# Reshaping an antibody against a ZZ-type domain protein

The starting design is an antibody Fv that sits, mainly through its heavy chain, against a helix and nearby loops of a ZZ-type domain-containing protein from Xanthomonadaceae. All structures and binding effects here are computed, not measured.

Target: MRHAQVPVFPCDICGTRCKAGAGVHGFQRIPGYDLIVCRNCFQTNHDGWAPMHEEAFENHLALKDIRLPARNAQGWYPREP

Starting design: VH: QVQLVQSGAEVKKPGSSVKVSCKASGGSLMNSAISWVRQAPGQGLEWMGWILPVRGLTNYAQKFQGRVIITADESSNTAYMELNSLKSEDTAVYYCAKRALVRIGEDDGYYVFVLDIWGQGTMVTVSS VL: DIVLTQTPLSLPVSLGDQASISCRSSQSVLQSDRRSKLHWYLQKPGQSPKLLIYKVSERASGVPDRFSGSGSGTDFTLKISRVEAEDLGVYFCSQEEPNGKLTFGAGTKLELK

A model of the two together, with the target as the first chain:
Amino acid sequence: MRHAQVPVFPCDICGTRCKAGAGVHGFQRIPGYDLIVCRNCFQTNHDGWAPMHEEAFENHLALKDIRLPARNAQGWYPREP
Amino acid sequence: QVQLVQSGAEVKKPGSSVKVSCKASGGSLMNSAISWVRQAPGQGLEWMGWILPVRGLTNYAQKFQGRVIITADESSNTAYMELNSLKSEDTAVYYCAKRALVRIGEDDGYYVFVLDIWGQGTMVTVSS
Amino acid sequence: DIVLTQTPLSLPVSLGDQASISCRSSQSVLQSDRRSKLHWYLQKPGQSPKLLIYKVSERASGVPDRFSGSGSGTDFTLKISRVEAEDLGVYFCSQEEPNGKLTFGAGTKLELK
């Protein structure tokens, strides 16, 4: 039996391909930023977007015409708004 | 820190095409917004377009729409600008530049874009 | 389309002179916040352009305080209080439009008399 085609999304932060329908196992949504991210990006950036991801995050918000959030106590953008 | 190194000078005939490369080091260009700007001899700067590689998105200046193709390749960490149907007026130095987002107010969340890191430029000469 | 008009196109100076360069926009620089999307770049001989001033008056990192920017609406000025040899080159103003579109002025060449 062939596997059903599942829609695939690039992670908005790292570009890793994510499969829809995997629930929290394949991707996570962050509605306040209109972000769809892979599980690894969601889990490893729980305390804010690490500096290596800052530019991708900023460019995503610019594409979505979303204002930048205030940085948290570490000086990072919060994972959630 | 990211650095951008461009391909070497080219001499082309009218009607041909040129493809200029822009290789990033010190970071992945896939996360960046890369603009292309040209400068004819003795003239000013002219914006051609940008690419956002992680999203696969481009935006071209109207003057170049239909003649320019901007691409990026993750495996080589390189952006490309291809200009087709060359004319003598296309003789110029072609630059790639990384866009940076700069916050306008302290906490209001507004921002502007600047071009903060530039490649060294690639001279393209179009002559018969 | 926006047109940025720079004057003068050539500005001969002696070292130590004050220099003043004008940029006039065909449309107000006001965007979503009603101000602030005019920038200045310096291109030294044989080099790529570098950001000098952003948001009309903010100096980029490493830019000395002898450079100052001012203006509003359609009229903007870059001043150099005392020209040094390292300041020679072509100065471009730039205006941002929606969707990341950029317009540049034709440039002002700061050169020795």

HC and LC mark the binder's heavy and light chains, and unprefixed residues are the target's. Numbering is sequential along each chain. HC S32 and HC K98 engage E55, the second heavy-chain loop spans D12, C14 and L63, and the third runs alongside R67 and L68. Each mutant is built from and compared with the best design so far, called the reference.

1. Problem: HC A33 grazes N59, and HC Y110 rests on R67. Should we worry that HC A33→I + HC Y110→R might wreck binding? Solution: No, predicted binding improves, and this becomes the reference. HC I33 presses against N59 and L63, which HC L52 releases, while HC R110 stays on R67 despite their like charges. Isoleucine may fill space that alanine left empty, though neither swap is tested alone.

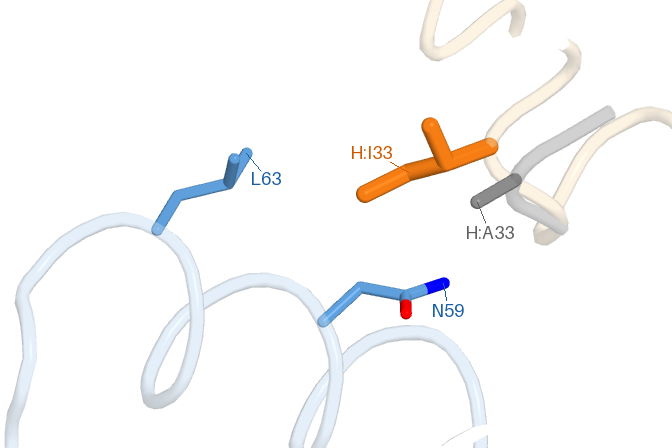
HC A33→I, with the old side chain gray, the new one orange, and target residues N59 and L63 blue. Each close-up shows one of several predicted models, with close polar atoms joined by dashes; the text follows the consensus of the predictions, so the two can differ.

2. Problem: HC G109 hydrogen-bonds to L68, backbone to backbone, and LC P98 brushes L63. Would HC G109→A + LC P98→V be a gain or a loss? Solution: A predicted loss, so the reference stays. HC A109 touches L68 without the hydrogen bond, HC L101 leaves L68, and LC V98 only skims L63 and D65. Glycine may permit a loop shape that alanine disfavors.

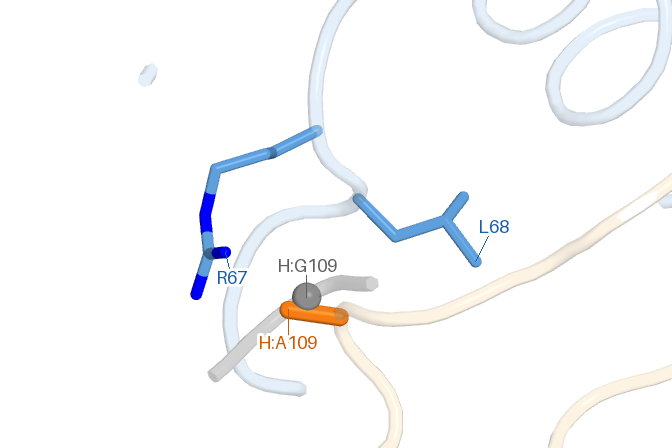
HC G109→A beside target R67 and L68.

3. Problem: HC G109 bonds to L68, and HC F113 lies against N59 and A62. Should HC G109→M + HC F113→W count as a gain-of-binding mutant? Solution: No, it is predicted to lose binding and is dropped. HC M109 keeps the backbone bond and reaches R67 and P69, while HC W113 meets A62 and L63. HC Y111 loses R67, so added bulk at either position may displace the loop.

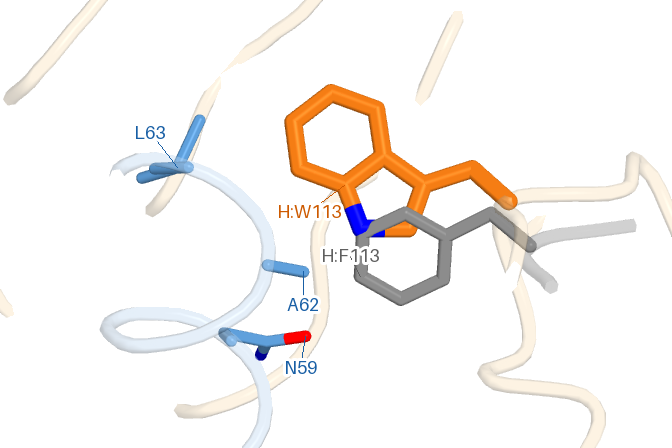
HC F113→W with target N59, A62 and L63.

4. Problem: HC R103 leans on L68, and LC P98 brushes L63. After HC R103→Y + LC P98→F, how well does the antibody bind? Solution: Less well, by prediction, and the reference holds. HC Y103 scarcely reaches L68, LC F98 finds no lasting partner, and HC L101 loses L68. Rigid rings may fit these positions poorly.

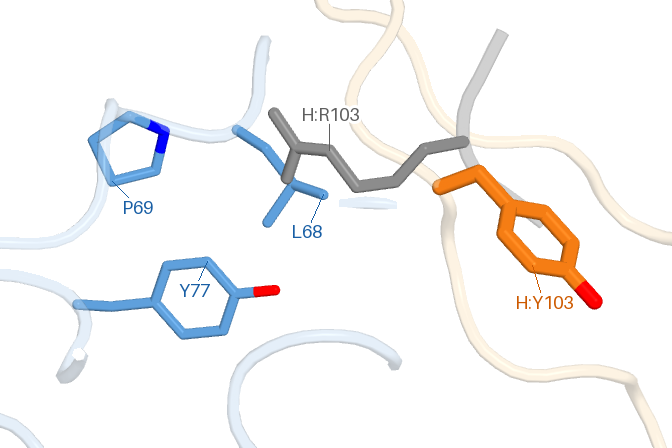
HC R103→Y with target L68, P69 and Y77.

5. Problem: LC R35 forms a salt bridge with D65. Would LC R35→K make a stronger or weaker binder? Solution: Neither; predicted binding is comparable, and the swap is not kept. LC K35 makes no consistent contact, while HC R103 gains a hydrogen bond to Y77 and approaches the like-charged R71. The bridge may be worth little, or its loss may be offset.

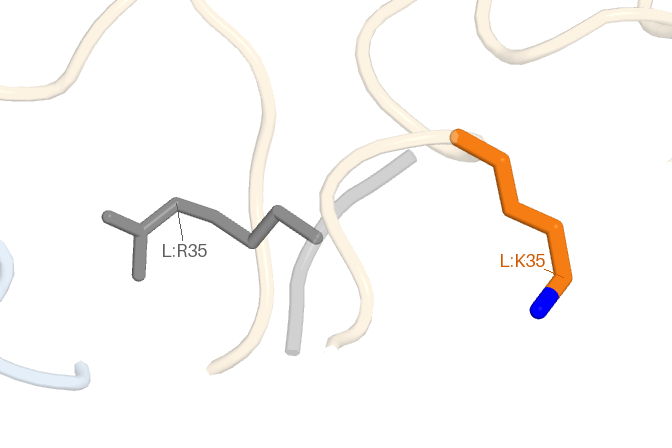
LC R35→K, with the old binder laid onto the new pose and no target residue near enough to draw.

6. Problem: HC F113 contacts N59 and A62, while LC R34 has no regular target partner. Is binding preserved with HC F113→L + LC R34→S? Solution: Preserved and improved in the prediction, giving a new reference. HC L113 keeps A62, LC S34 remains unengaged, and HC R103 bonds to Y77 near R71. The smaller leucine may let the loop settle, but the light-chain swap could also contribute.

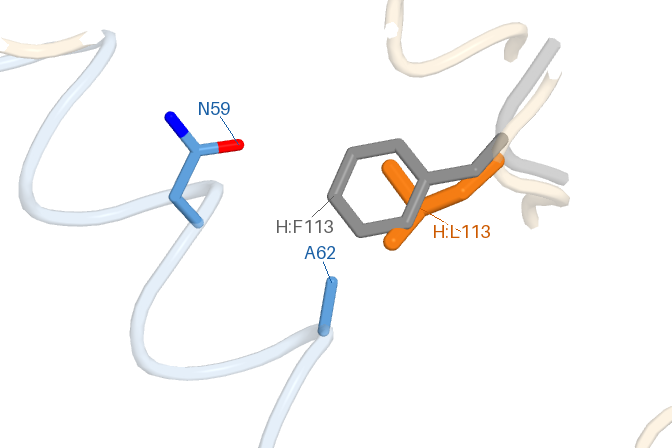
HC F113→L beside target N59 and A62.

7. Problem: HC N31 touches E55 and A56 and makes a backbone hydrogen bond to N59; HC G109 bonds to L68. Is HC N31→T + HC G109→A cause for worry? Solution: Yes, binding is predicted to worsen greatly, and both swaps are dropped. HC T31 keeps the N59 bond and adds one to E55, but HC A109 disengages and HC D108 loses its backbone bond to R67. Disrupted backbone pairing is a plausible cause, though threonine may share the blame.

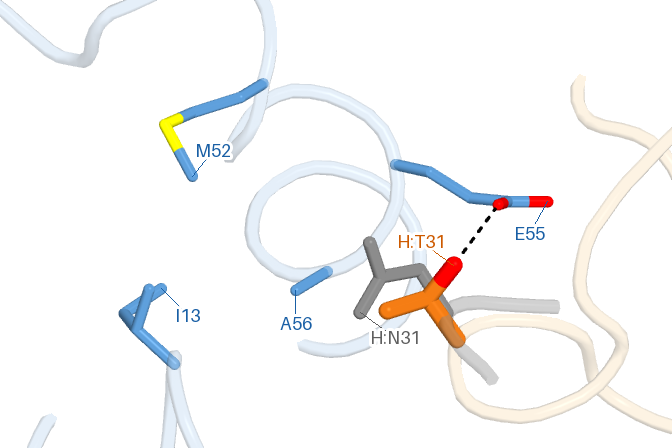
HC N31→T among target I13, M52, E55 and A56.

8. Problem: HC N31 meets E55, A56 and N59, and HC L113 rests on A62. Would HC N31→P + HC L113→A be a gain or a loss? Solution: Neither one, as computed, so the reference stays. HC P31 retains asparagine's contacts. HC A113 lets go of A62, but HC L101 picks it up, perhaps compensating. HC R103 also loses its Y77 bond.

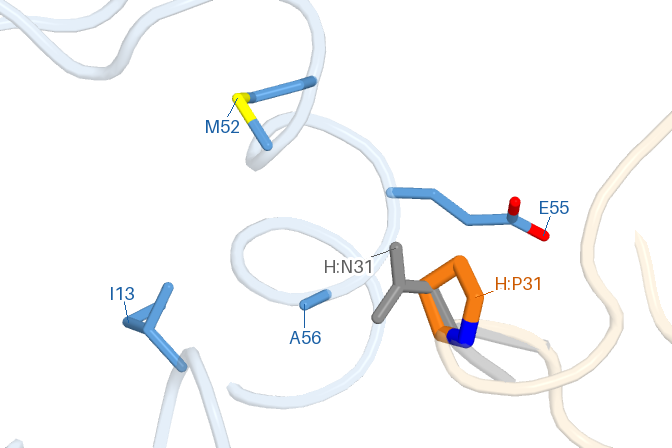
HC N31→P among target I13, M52, E55 and A56.

9. Problem: HC S32 hydrogen-bonds to E55, and LC S32 grazes D65. Is HC S32→D + LC S32→I a gain-of-binding mutant? Solution: No, predicted binding falls sharply, and it is discarded. HC D32 puts negative charge beside E55, which loses its salt bridge with HC K98. Repulsion is the likely problem, although setting the nonpolar LC I32 against charged D65 may also cost something.

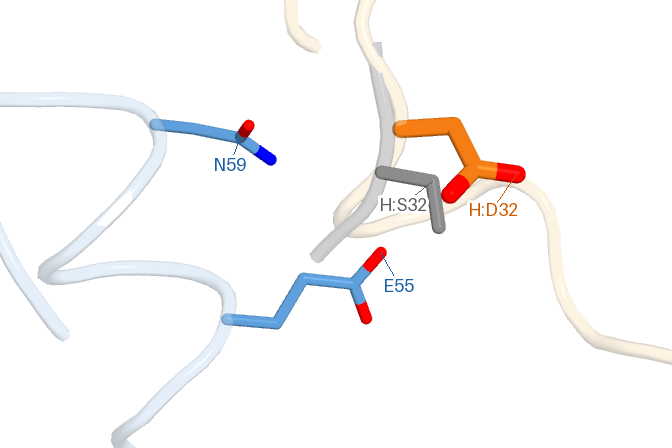
HC S32→D beside target E55 and N59.

10. Problem: HC R55 lies against D12, forms a salt bridge with it, and hydrogen-bonds to H60. After HC R55→V, how well does the antibody bind? Solution: Better than before, by prediction, and this becomes the reference. HC V55 gives up the polar bonds and nestles against P10 and D12. A compact nonpolar side chain probably suits the target's proline ring and costs less to immobilize and strip of water than arginine.

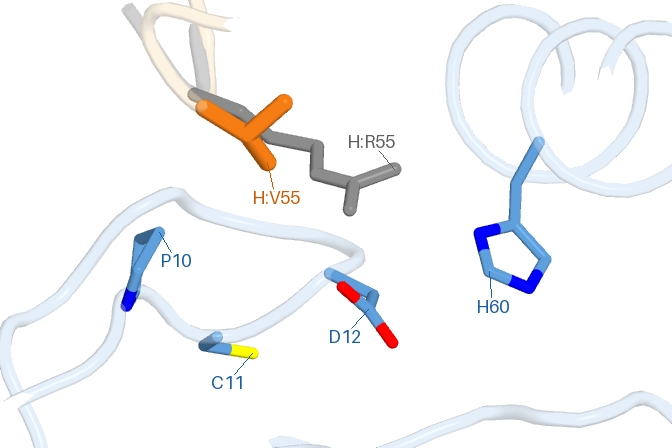
HC R55→V with target P10, C11, D12 and H60.

11. Problem: HC G109 bonds to L68, and LC K37 skims D65. Would HC G109→N + LC K37→D make a stronger or weaker binder? Solution: Much weaker, as modelled, so the reference holds. HC N109 touches L68 without the backbone bond, HC D108 loses its bond to R67, and HC L101 and HC R103 both leave L68. Losing glycine again seems to unsettle the loop, and LC D37, now out of contact, may be repelled by D65.

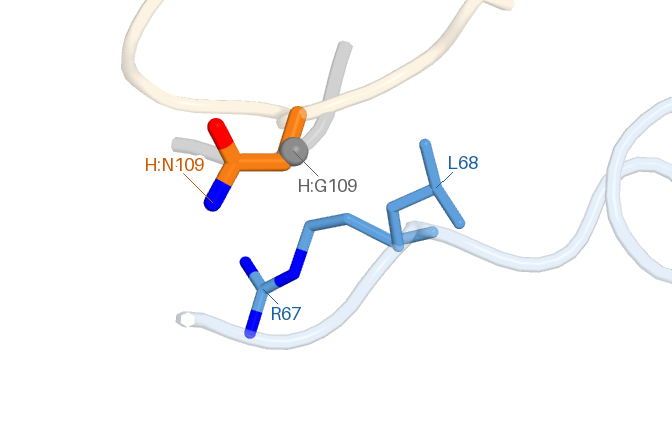
HC G109→N beside target R67 and L68.

12. Problem: HC R103 rests on L68. Is binding preserved with HC R103→W? Solution: No, predicted binding is greatly reduced, and arginine stays. HC W103 still touches L68, and HC R110 gains D65, but HC L101 loses L68, HC N31 loses A56, and the bridge from HC K98 to E55 breaks. As with tyrosine, a bulky ring appears to disturb contacts well beyond its own position.

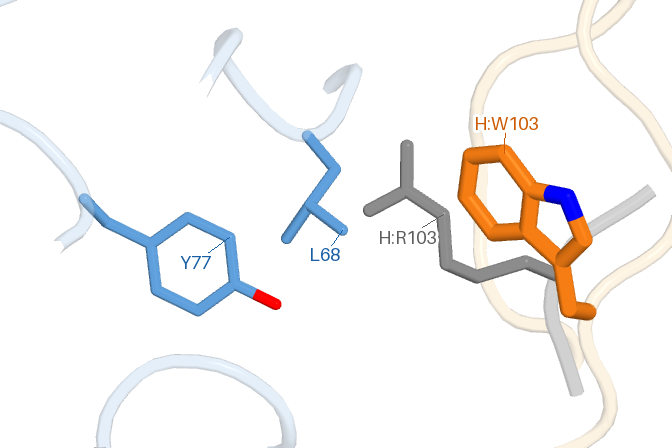
HC R103→W beside target L68 and Y77.

13. Problem: HC Y111 hydrogen-bonds to the backbone of L61 and I66 and nestles among A62, I66, R67 and L68; LC G100 brushes L63. Should we worry about HC Y111→L + LC G100→P? Solution: Yes, binding is predicted to worsen, and neither swap is kept. HC L111 touches E58, A62 and L68, LC P100 meets L63, and HC R110 bridges to D65. These contacts may not repay the loss of tyrosine's hydrogen bonds, which leucine's side chain cannot make.

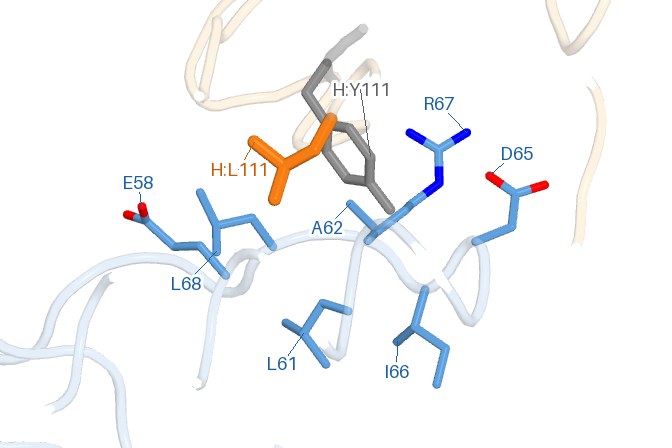
HC Y111→L with target E58, L61, A62 and D65 through L68.

14. Problem: HC L101 lies against E58 and L68. Would HC L101→P be a gain or a loss? Solution: A large predicted loss, so leucine stays. HC P101 contacts N59 instead, HC R103 leaves L68, and HC Y111 loses its bond to L61. Proline probably both shortens the side chain's reach and distorts the loop.

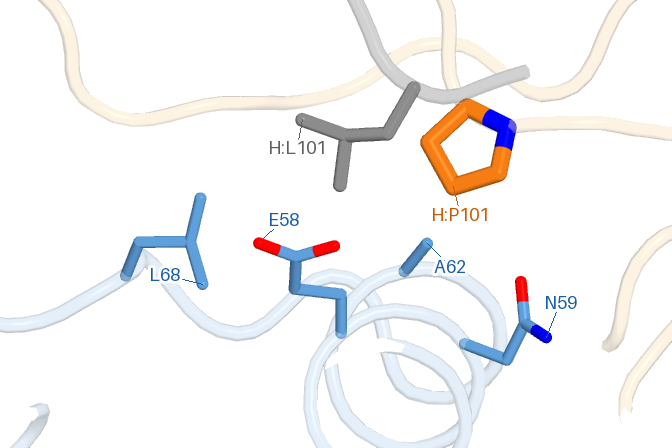
HC L101→P with target E58, N59, A62 and L68.

15. Problem: HC N31 meets E55, A56 and N59, while LC E97 has no lasting target contact. Should HC N31→P + LC E97→Q count as a gain-of-binding mutant? Solution: Yes, it gains predicted binding and becomes the reference. HC P31 keeps the same contacts, LC Q97 stays unengaged, and LC N99 gains a backbone hydrogen bond to D65. Removing negative charge may ease that loop's approach to D65. Proline may help by stiffening its own loop, but it was earlier part of a neutral pair, so the credit is unresolved.

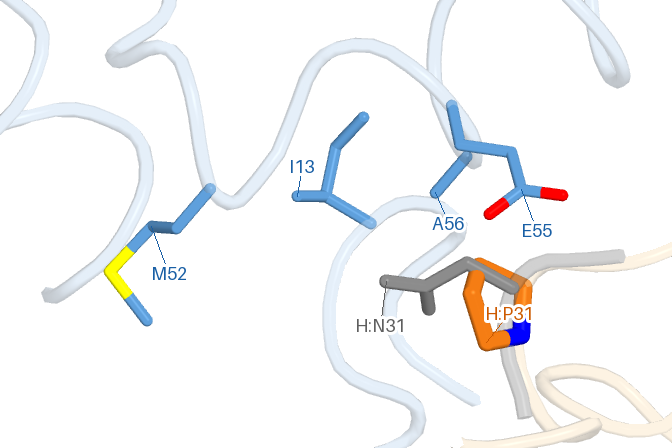
HC N31→P with target I13, M52, E55 and A56.

This reference is the best design overall and is predicted to bind far better than the start, with a confidently modelled interface. It carries HC N31→P + HC A33→I + HC R55→V + HC Y110→R + HC F113→L + LC R34→S + LC E97→Q.

Final design: VH: QVQLVQSGAEVKKPGSSVKVSCKASGGSLMPSIISWVRQAPGQGLEWMGWILPVVGLTNYAQKFQGRVIITADESSNTAYMELNSLKSEDTAVYYCAKRALVRIGEDDGRYVLVLDIWGQGTMVTVSS VL: DIVLTQTPLSLPVSLGDQASISCRSSQSVLQSDSRSKLHWYLQKPGQSPKLLIYKVSERASGVPDRFSGSGSGTDFTLKISRVEAEDLGVYFCSQEQPNGKLTFGAGTKLELK

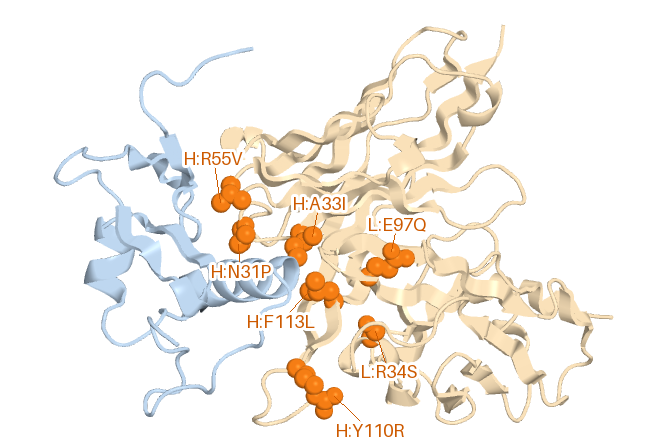
The final complex, with the target pale blue, the binder pale orange, and side chains that differ from the start as orange spheres.

The predictions favor a binder that follows the backbone of R67 and L68 closely, with glycine at HC 109, leucine at HC 101, flexible arginine at HC 103 and hydrogen-bonding tyrosine at HC 111. At E55, they favor a neutral hydrogen-bond donor at HC 32 and a positive charge at HC 98. Nonpolar side chains cover the helix, with HC I33, HC W50 and HC L52 around L63 and HC L113 on A62. HC P31 fits beside A56, and compact HC V55 suits P10 and D12.

The predictions argue against tryptophan at HC 103 and proline at HC 101. Less directly, since these swaps came in pairs, they also disfavor tyrosine at HC 103, negative charge beside E55, leucine at HC 111, and every tested replacement for HC G109.